# Binding a strand and its flanking loop on molybdenum cofactor cytidylyltransferase

A β-strand on a protein surface poses a twofold chemical problem. Its backbone requires precisely aligned hydrogen-bond partners, while its alternating side chains must be accommodated without disturbing that alignment. The site studied here, on molybdenum cofactor cytidylyltransferase from Thiohalophilus, combined such a strand with a short helix and a charged loop. The binder was a nanobody. All structures and binding effects were computed rather than measured.

Target sequence: MSPVTGILLAAGQSRRFGRNKLLQPLSNQVPMVAQAARKLKAVLPESVAVVGPDDPRTAELLEAEGLQVVINPQPETGMGCSLACAVRASHDAPGWLITLGDMPWIDKQTTRAIATALQLPRDIIAPLYGDRRGHPVGFGSAYVRDLLALDGDHGARPILNANPQHLTLVSVNDPGVLRDVDYPEDMSSSEF

Starting nanobody: QVQLQESGGGLVMTGGSLRLSCAVSGRLFDRLLMAWFRQAPGKEREFVSGMLVASGKPYSADSVKDRFTISRDKTKNTVYLQMNSLKPEDTAVYYCAALRLLGVSHTTSESLYNYWGQGTQVTVSS

Predicted starting complex, target first:
Amino acid sequence: MSPVTGILLAAGQSRRFGRNKLLQPLSNQVPMVAQAARKLKAVLPESVAVVGPDDPRTAELLEAEGLQVVINPQPETGMGCSLACAVRASHDAPGWLITLGDMPWIDKQTTRAIATALQLPRDIIAPLYGDRRGHPVGFGSAYVRDLLALDGDHGARPILNANPQHLTLVSVNDPGVLRDVDYPEDMSSSEF
Amino acid sequence: QVQLQESGGGLVMTGGSLRLSCAVSGRLFDRLLMAWFRQAPGKEREFVSGMLVASGKPYSADSVKDRFTISRDKTKNTVYLQMNSLKPEDTAVYYCAALRLLGVSHTTSESLYNYWGQGTQVTVSS
Repeated sequence: MSPVTGILLAAGQSRRFGRNKLLQPLSNQVPMVAQAARKLKAVLPESVAVVGPDDPRTAELLEAEGLQVVINPQPETGMGCSLACAVRASHDAPGWLITLGDMPWIDKQTTRAIATALQLPRDIIAPLYGDRRGHPVGFGSAYVRDLLALDGDHGARPILNANPQHLTLVSVNDPGVLRDVDYPEDMSSSEF
Repeated sequence: QVQLQESGGGLVMTGGSLRLSCAVSGRLFDRLLMAWFRQAPGKEREFVSGMLVASGKPYSADSVKDRFTISRDKTKNTVYLQMNSLKPEDTAVYYCAALRLLGVSHTTSESLYNYWGQGTQVTVSS
């Protein structure tokens, strides 16, 4: 019934890519993080993005896409702390749907299916493609304290691992749920 | 809230048959992807046969698909594995497993199944 809050994690700094990969244009000329933001916002208009303190270009881009930008002042503390920042800014939400800025190829229909399936406070919802669980991952409001307590580099995985009995998988035909961009050659597969 | 309880294991001669049962507690039976796995002594657990409960559509490992049949009884919230033409290499602990699924799919990956029974021993003697 009530809309959940979308969360876009965009504070990461690992650069085997050579530059901030989130700003690199895809084959359609859209920056990677902007593509991810558009697909999330098309489903969840009231979404939050998390950006590092020294990345004003990403922050400006995500604000231009209509997301509320939150700064993780210590992005070196890991993805868990970035997620906690977003949840702190939206702690009254009925739930959260978490996606990554380096996963631009998730179909908006997948995001909608996950958001729709997230019905109860104890629900955890994730897509299944082939034999693998992917993104985005939805958490109901019962996990607010667990999400606020996250730290380290594993994102919300500790919560998933601790609560397998509340996990529902949603069958999708969308390989984008498993695909992040780590190297420049990955950019060409954005034609999905 | 899903609990699984296997029954029907035992000792059987080569060429014989057994039927395993997996009783499912709770109101979610129609939302489960159910599977049987087995683990022989000293070996990794392997997928045997599974079923999407809502559709009744089965899927089985190639090694058993001609001999083992999975079925369900929705009035009893129970899944069955009928094992015919048993061989000594079928000797294993058999586990019932489940995961909650929306949509139509199947998986043989044991890491995705998050409800497990305690297992039932099947021993096939020569």

Numbering is sequential along each chain, not by an antibody scheme. Residues cited up to position 115 belong to the binder, and higher numbers to the target. The binder's CDR3 loop paired with the target strand at Leu169 and Ser171, reaching Asp131 in the loop and Pro164 and Gln165 in the helix. Each trial mutated the best design so far, called the parent.

## Trial 1

Arg100Gln, Leu101Thr and Tyr115His were combined. Arg100 had hydrogen-bonded to Thr168 and the backbones of Gln165 and Leu169, Leu101 had packed against Leu169, and Tyr115 had bonded to Gln165. For this variant, binding probably deteriorated sharply. No reliable pose emerged, leaving the cause unresolved.

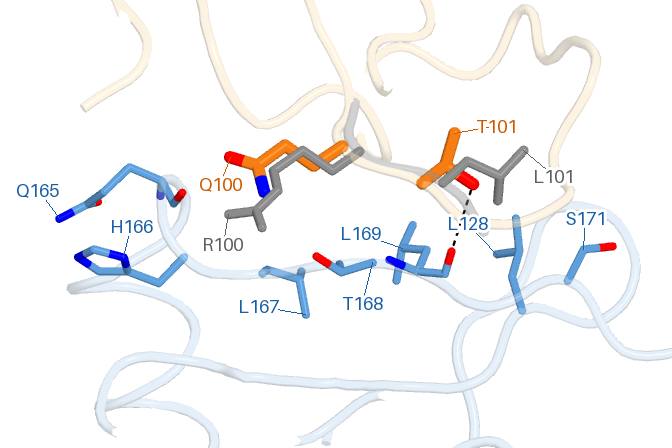
Arg100Gln and Leu101Thr near Gln165, Thr168 and Leu169, with old side chains gray, new ones orange and target residues blue. Dashes in these pictures mark polar contacts in a single prediction; the discussion ignores those that don't recur across predictions.

## Trial 2

Leu102Ile altered a strand-pairing residue that lay against Thr168 and Val170, and Asn114Val one that hydrogen-bonded to the Pro164 backbone. The predicted consequence was strengthened binding, and the variant became the parent. Ile102 added a backbone hydrogen bond to Ser171, while Val114 retained only packing on Pro164. Isoleucine's preference for extended backbones may have helped, as may valine's nonpolar match to proline.

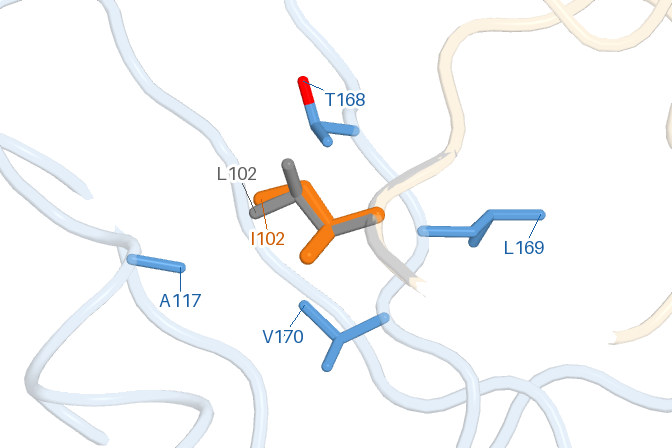
Leu102Ile beside target Thr168, Leu169 and Val170.

## Trial 3

Ser105Asp, Leu112Ile and Tyr115Val replaced residues that had, respectively, bonded to Ser171, packed on Asp131 and bonded to Gln165. Introduced together, they gave a severely compromised predicted affinity. Ile112 spread onto Leu128 and Arg132, but Asp105 merely rested against Ser171, Val115 lost steady contact, and Thr108 released Asp131. The added packing apparently could not repay the lost hydrogen bonds.

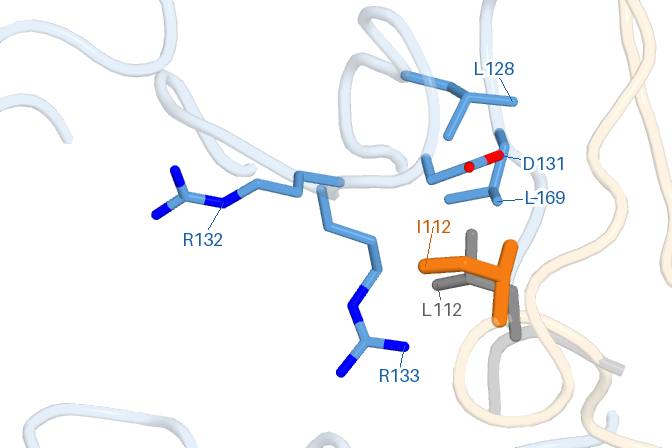
Leu112Ile with target Leu128, Asp131 and Arg132.

## Trial 4

His106Tyr, Thr108Leu and Leu112Tyr all lay near Asp131, which His106 had grazed, Thr108 had bonded through its backbone, and Leu112 had packed against. Binding of this variant probably fell steeply. Tyr106 remained peripheral and Leu108 kept the backbone bond. Tyr112 bonded to the Asp131 and Arg133 backbones and reached Leu169, which Leu99 no longer touched, suggesting that the large ring displaced existing packing.

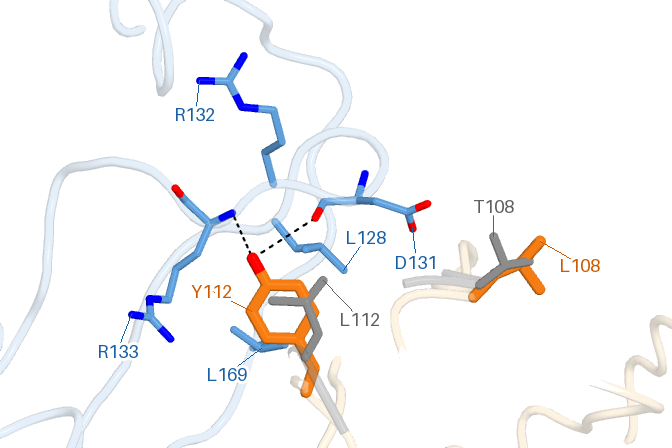
Leu112Tyr and Thr108Leu near target Asp131, Arg133 and Leu169.

## Trial 5

Leu99Ile reshaped a contact with Leu169, and Ile102Val shortened the side chain covering Thr168 and Val170. The computed consequence was weakened binding. Ile99 still met Leu169 and Val102 kept its backbone bonds, but packing on Thr168 disappeared. Valine was perhaps one carbon too short, although Ile99 may also have contributed.

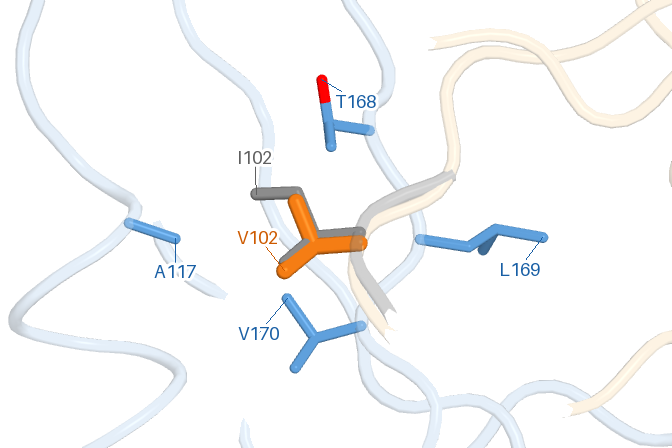
Ile102Val beside target Thr168 and Val170.

## Trial 6

Leu99Asn, Arg100Trp and Ser105Pro changed contacts with Leu169, with Gln165 and Thr168, and with Ser171, respectively. Together they gave a greatly reduced predicted affinity, with no dependable pose. Asparagine is a poor partner for leucine, tryptophan is bulky, and proline lacks both serine's hydroxyl and its amide hydrogen, so any could have been responsible.

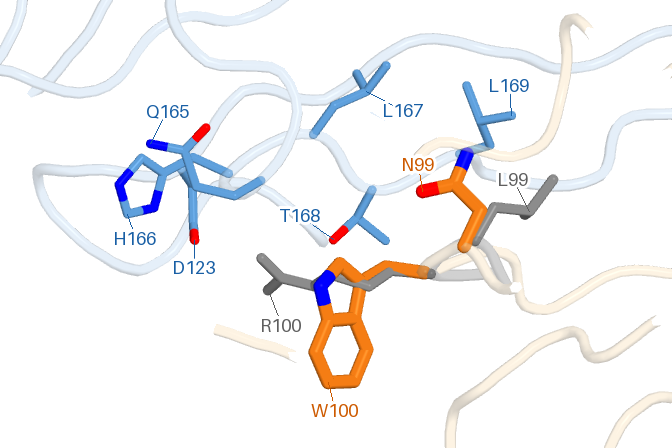
Arg100Trp and Leu99Asn laid onto the parent's pose, near target Gln165, Thr168 and Leu169.

## Trial 7

Arg100Asn, Leu101Tyr and Val114Leu replaced side chains contacting Gln165 and Thr168, Leu169, and Pro164, respectively. For this variant, binding probably deteriorated greatly. Asn100 bonded to the Leu167 backbone instead, Tyr101 moved to Leu128 and Ser171, and Leu114 stayed on Pro164. Ile102 and Thr108 each lost a backbone bond, to Ser171 and Asp131 respectively, suggesting that CDR3 had shifted.

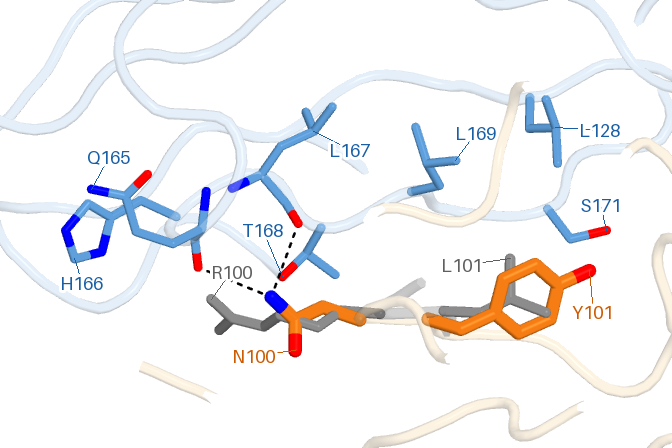
Arg100Asn and Leu101Tyr with target Leu128, Leu167, Thr168 and Ser171.

## Trial 8

Leu101Val and Ile102Leu altered packing on Leu169 and on Thr168 and Val170, while His106Ile changed a residue skimming Gly130 and Asp131. Their predicted consequence was weaker binding. Leu102 reproduced the parent's contacts, but Val101 and Ile106 only brushed the target. Ser105 gained packing as Ser109 and Leu112 left Asp131. These changes did not identify a single cause.

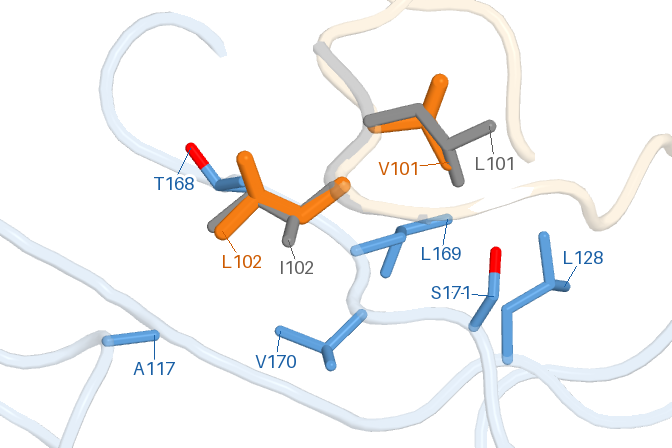
Ile102Leu and Leu101Val along target Thr168 to Ser171.

## Trial 9

Arg100Met and Leu101Val replaced the hydrogen-bond donor to Gln165 and Thr168 and the leucine against Leu169. The pair lowered the modelled affinity. Met100 preserved packing and backbone pairing but made no side-chain hydrogen bonds, Val101 scarcely reached the strand, and Ile102 lost its extra bond to Ser171. Several small losses may have accumulated.

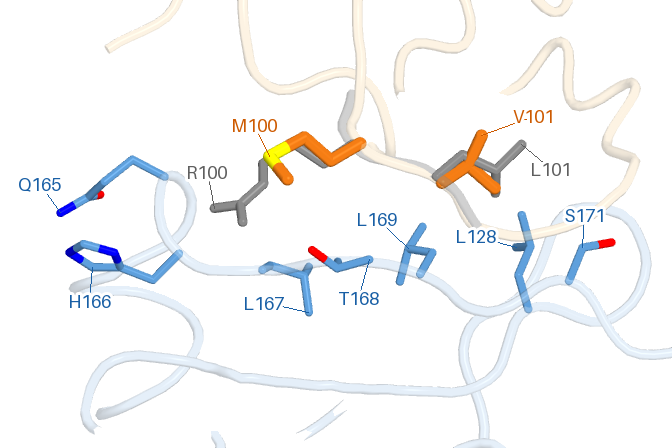
Arg100Met and Leu101Val near target Gln165, Thr168 and Leu169.

## Trial 10

Arg100Tyr was paired with Thr107Glu, which replaced a hydrogen-bond partner of Asp131. Binding probably suffered heavily. Tyr100 kept only packing and backbone pairing, while Glu107 lay against Asp131 without bonding. Leu99 left Leu169, and Ile102 and Thr108 each lost a backbone bond. Repulsion between the neighbouring carboxylates plausibly contributed.

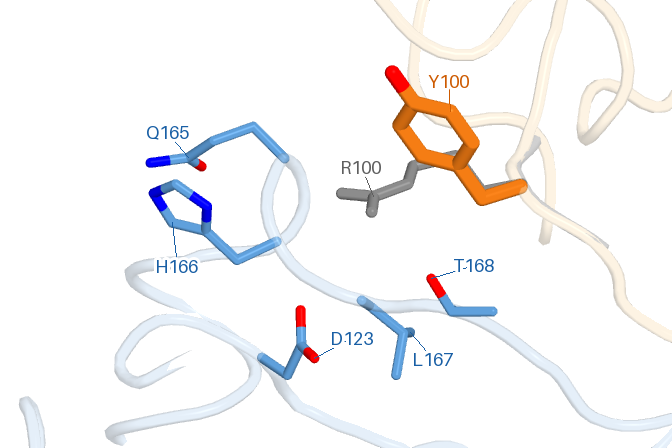
Arg100Tyr near target Gln165, His166 and Thr168.

## Trial 11

Val104Ile changed a residue by then only grazing Ser171, and Thr107His and Leu112Ile changed two partners of Asp131. The predicted consequence was much weaker binding. Ile104 stayed marginal, His107 bonded to Gly130 and Asp131, and both His107 and Ile112 packed on Leu128. Ile102 and Thr108 again lost backbone bonds, so the new contacts may have come at the expense of loop alignment.

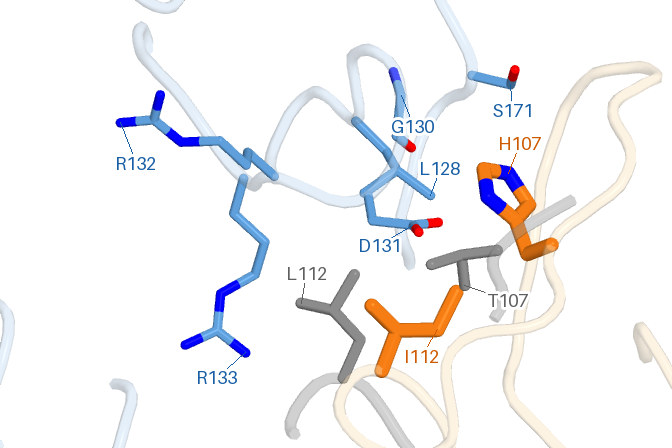
Thr107His and Leu112Ile with target Leu128, Gly130 and Asp131.

## Trial 12

Leu101Phe, Val104Ser and Thr107Tyr replaced residues that had packed on Leu169, skimmed Ser171 and bonded to Asp131. In combination they compromised the computed affinity. Phe101 covered Leu169 and Ser171, Ser104 made no lasting contact, and Tyr107 bonded to Ser171 instead of Asp131. Thr108 and Ser109 also left Asp131, and Ile102 lost its extra bond. The aromatic rings possibly crowded the interface.

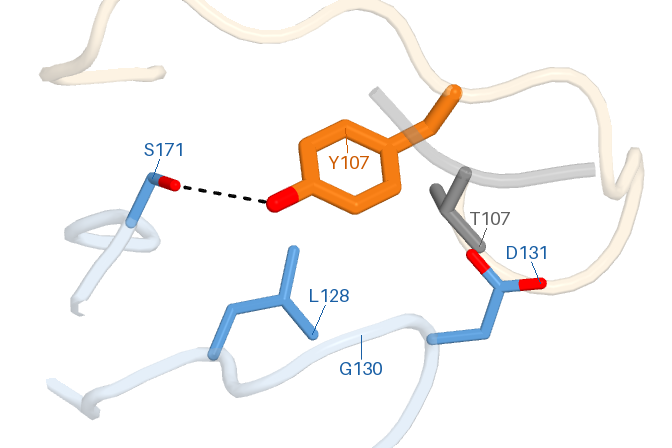
Thr107Tyr among target Leu128, Gly130, Asp131 and Ser171.

## Trial 13

Arg100Lys, Leu101Ile and Val104Asp altered the donor to Gln165 and Thr168, the packing on Leu169 and the marginal contact with Ser171. For this variant, binding probably improved, and it became the parent. Lys100 kept the Gln165 bond but not that to Thr168, and Ile101 touched the target only lightly. Asp104 formed a backbone bond to Ser171 and Thr108 gained a second bond to Asp131, although Ser109 and Leu112 lost their packing there. The added hydrogen bonds may have outweighed these losses.

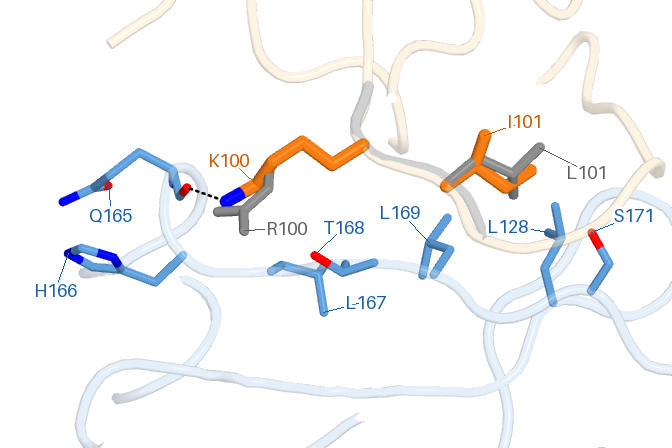
Arg100Lys and Leu101Ile near target Gln165, Thr168 and Leu169.

## Trial 14

Ile102Lys, Gly103Pro and Thr108Ile replaced the residue covering Thr168 and Val170, a glycine close to Ser171, and a double hydrogen-bond partner of Asp131. The predicted consequence was drastically weakened binding, and no credible pose was found. A charge against Val170, a stiffened backbone and a missing hydroxyl were all possible causes.

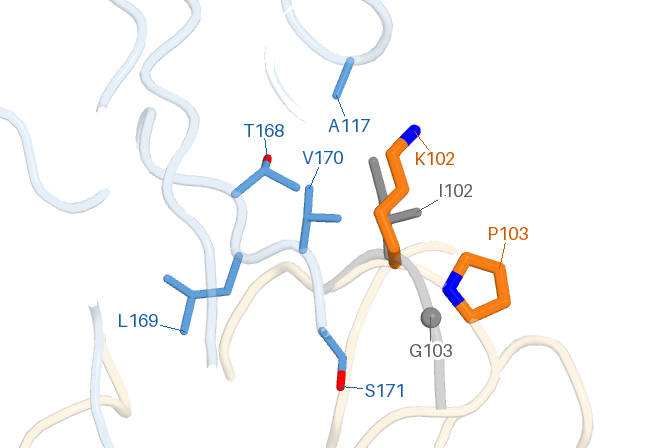
Ile102Lys and Gly103Pro along target Thr168 to Ser171.

## Trial 15

Leu52Val changed a CDR2 residue without steady target contact. It accompanied Thr108Ser and Ser109Ala, at positions that had bonded to and brushed Asp131, respectively. These mutations improved the predicted affinity and were carried forward. Val52 remained out of contact, Ser108 kept only the backbone bond, and Ala109 packed on Asp131. Smaller side chains may have allowed a closer fit, although an indirect effect of Val52 could not be excluded.

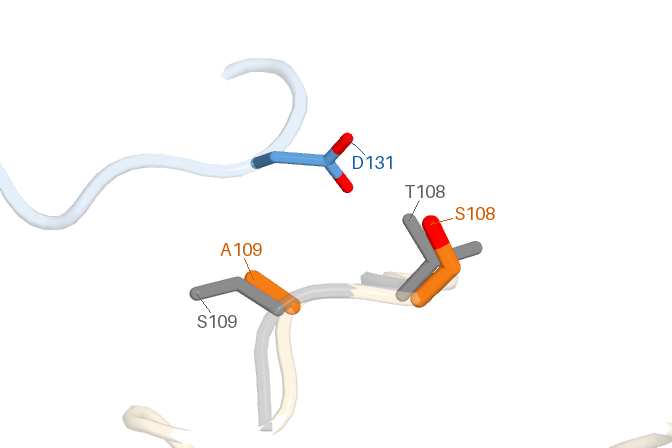
Thr108Ser and Ser109Ala beside target Asp131.

## Trial 16

Leu99Tyr and Tyr115Gln replaced the residues lying against Leu169 and Gln165. For the double variant, binding probably deteriorated severely, and its pose could not be assigned with confidence. Tyrosine may have been too large at position 99, or glutamine unable to reproduce the ring's packing at 115.

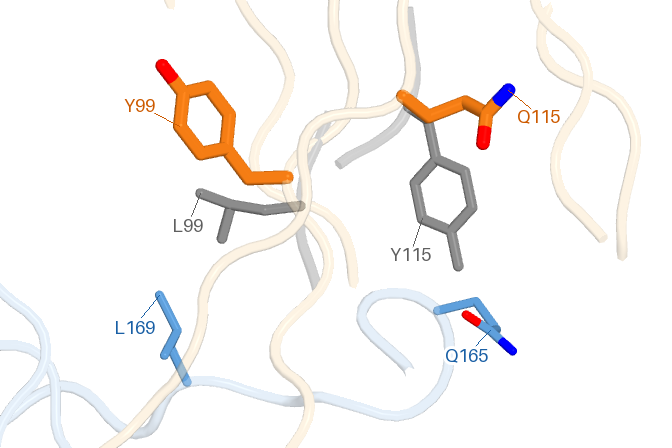
Leu99Tyr and Tyr115Gln laid onto the parent's pose, near target Gln165 and Leu169.

## Trial 17

Lys100Val replaced a side chain that bonded to Gln165 and packed on His166 and Thr168, while Ala109Asn changed a contact with Asp131. The predicted consequence was essentially preserved binding, and the parent was retained. Val100 kept Thr168 packing and backbone pairing, and Asn109 added a bond to the Asp131 backbone. Either the lost Gln165 bond was dispensable or the new bond compensated for it.

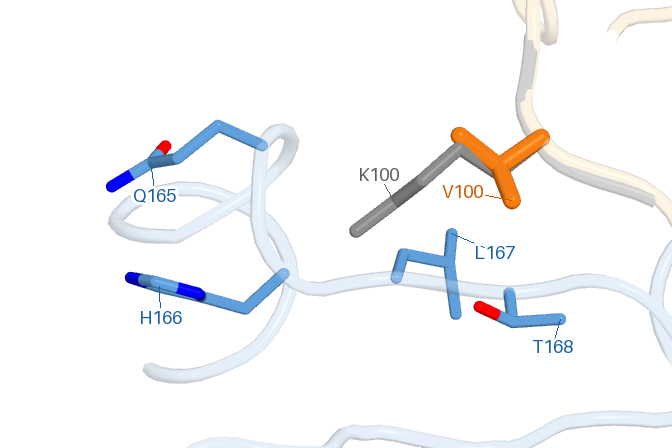
Lys100Val near target Gln165, His166 and Thr168.

## What the predictions favor

The best design came from trial 15 and was predicted to bind far better than the start, with a confidently modelled interface. It carried Leu52Val, Arg100Lys, Leu101Ile, Leu102Ile, Val104Asp, Thr108Ser, Ser109Ala and Asn114Val.

Final nanobody: QVQLQESGGGLVMTGGSLRLSCAVSGRLFDRLLMAWFRQAPGKEREFVSGMVVASGKPYSADSVKDRFTISRDKTKNTVYLQMNSLKPEDTAVYYCAALKIIGDSHTSAESLYVYWGQGTQVTVSS

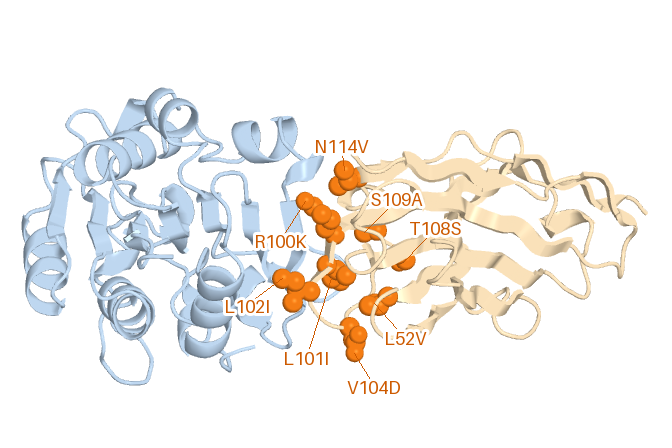
The final complex, with the target pale blue, the binder pale orange and side chains differing from the start as orange spheres.

Because mutations were never tested singly, these preferences remain inferences. The predictions favored an intact backbone pairing of binder positions 100 and 102 with target Leu169 and Ser171, extended by bonds from Asp104 and Ser105. Along this strand they favored leucine at 99, isoleucine at 101 and 102, and lysine at 100, where valine was tolerated alongside Asn109. At the helix, Val114 suited Pro164, and every variant lacking Tyr115, a partner of Gln165, fared far worse. Around Asp131, small uncharged residues were preferred: Thr107, Ser108 and Ala109.

The changes to avoid, on these predictions, were aromatic rings at 99 to 101, 107 or 112, an acid at 107 facing Asp131, and proline at 103 or 105. Extra side-chain contacts generally did not help when backbone hydrogen bonds to Ser171 and Asp131 were lost in exchange.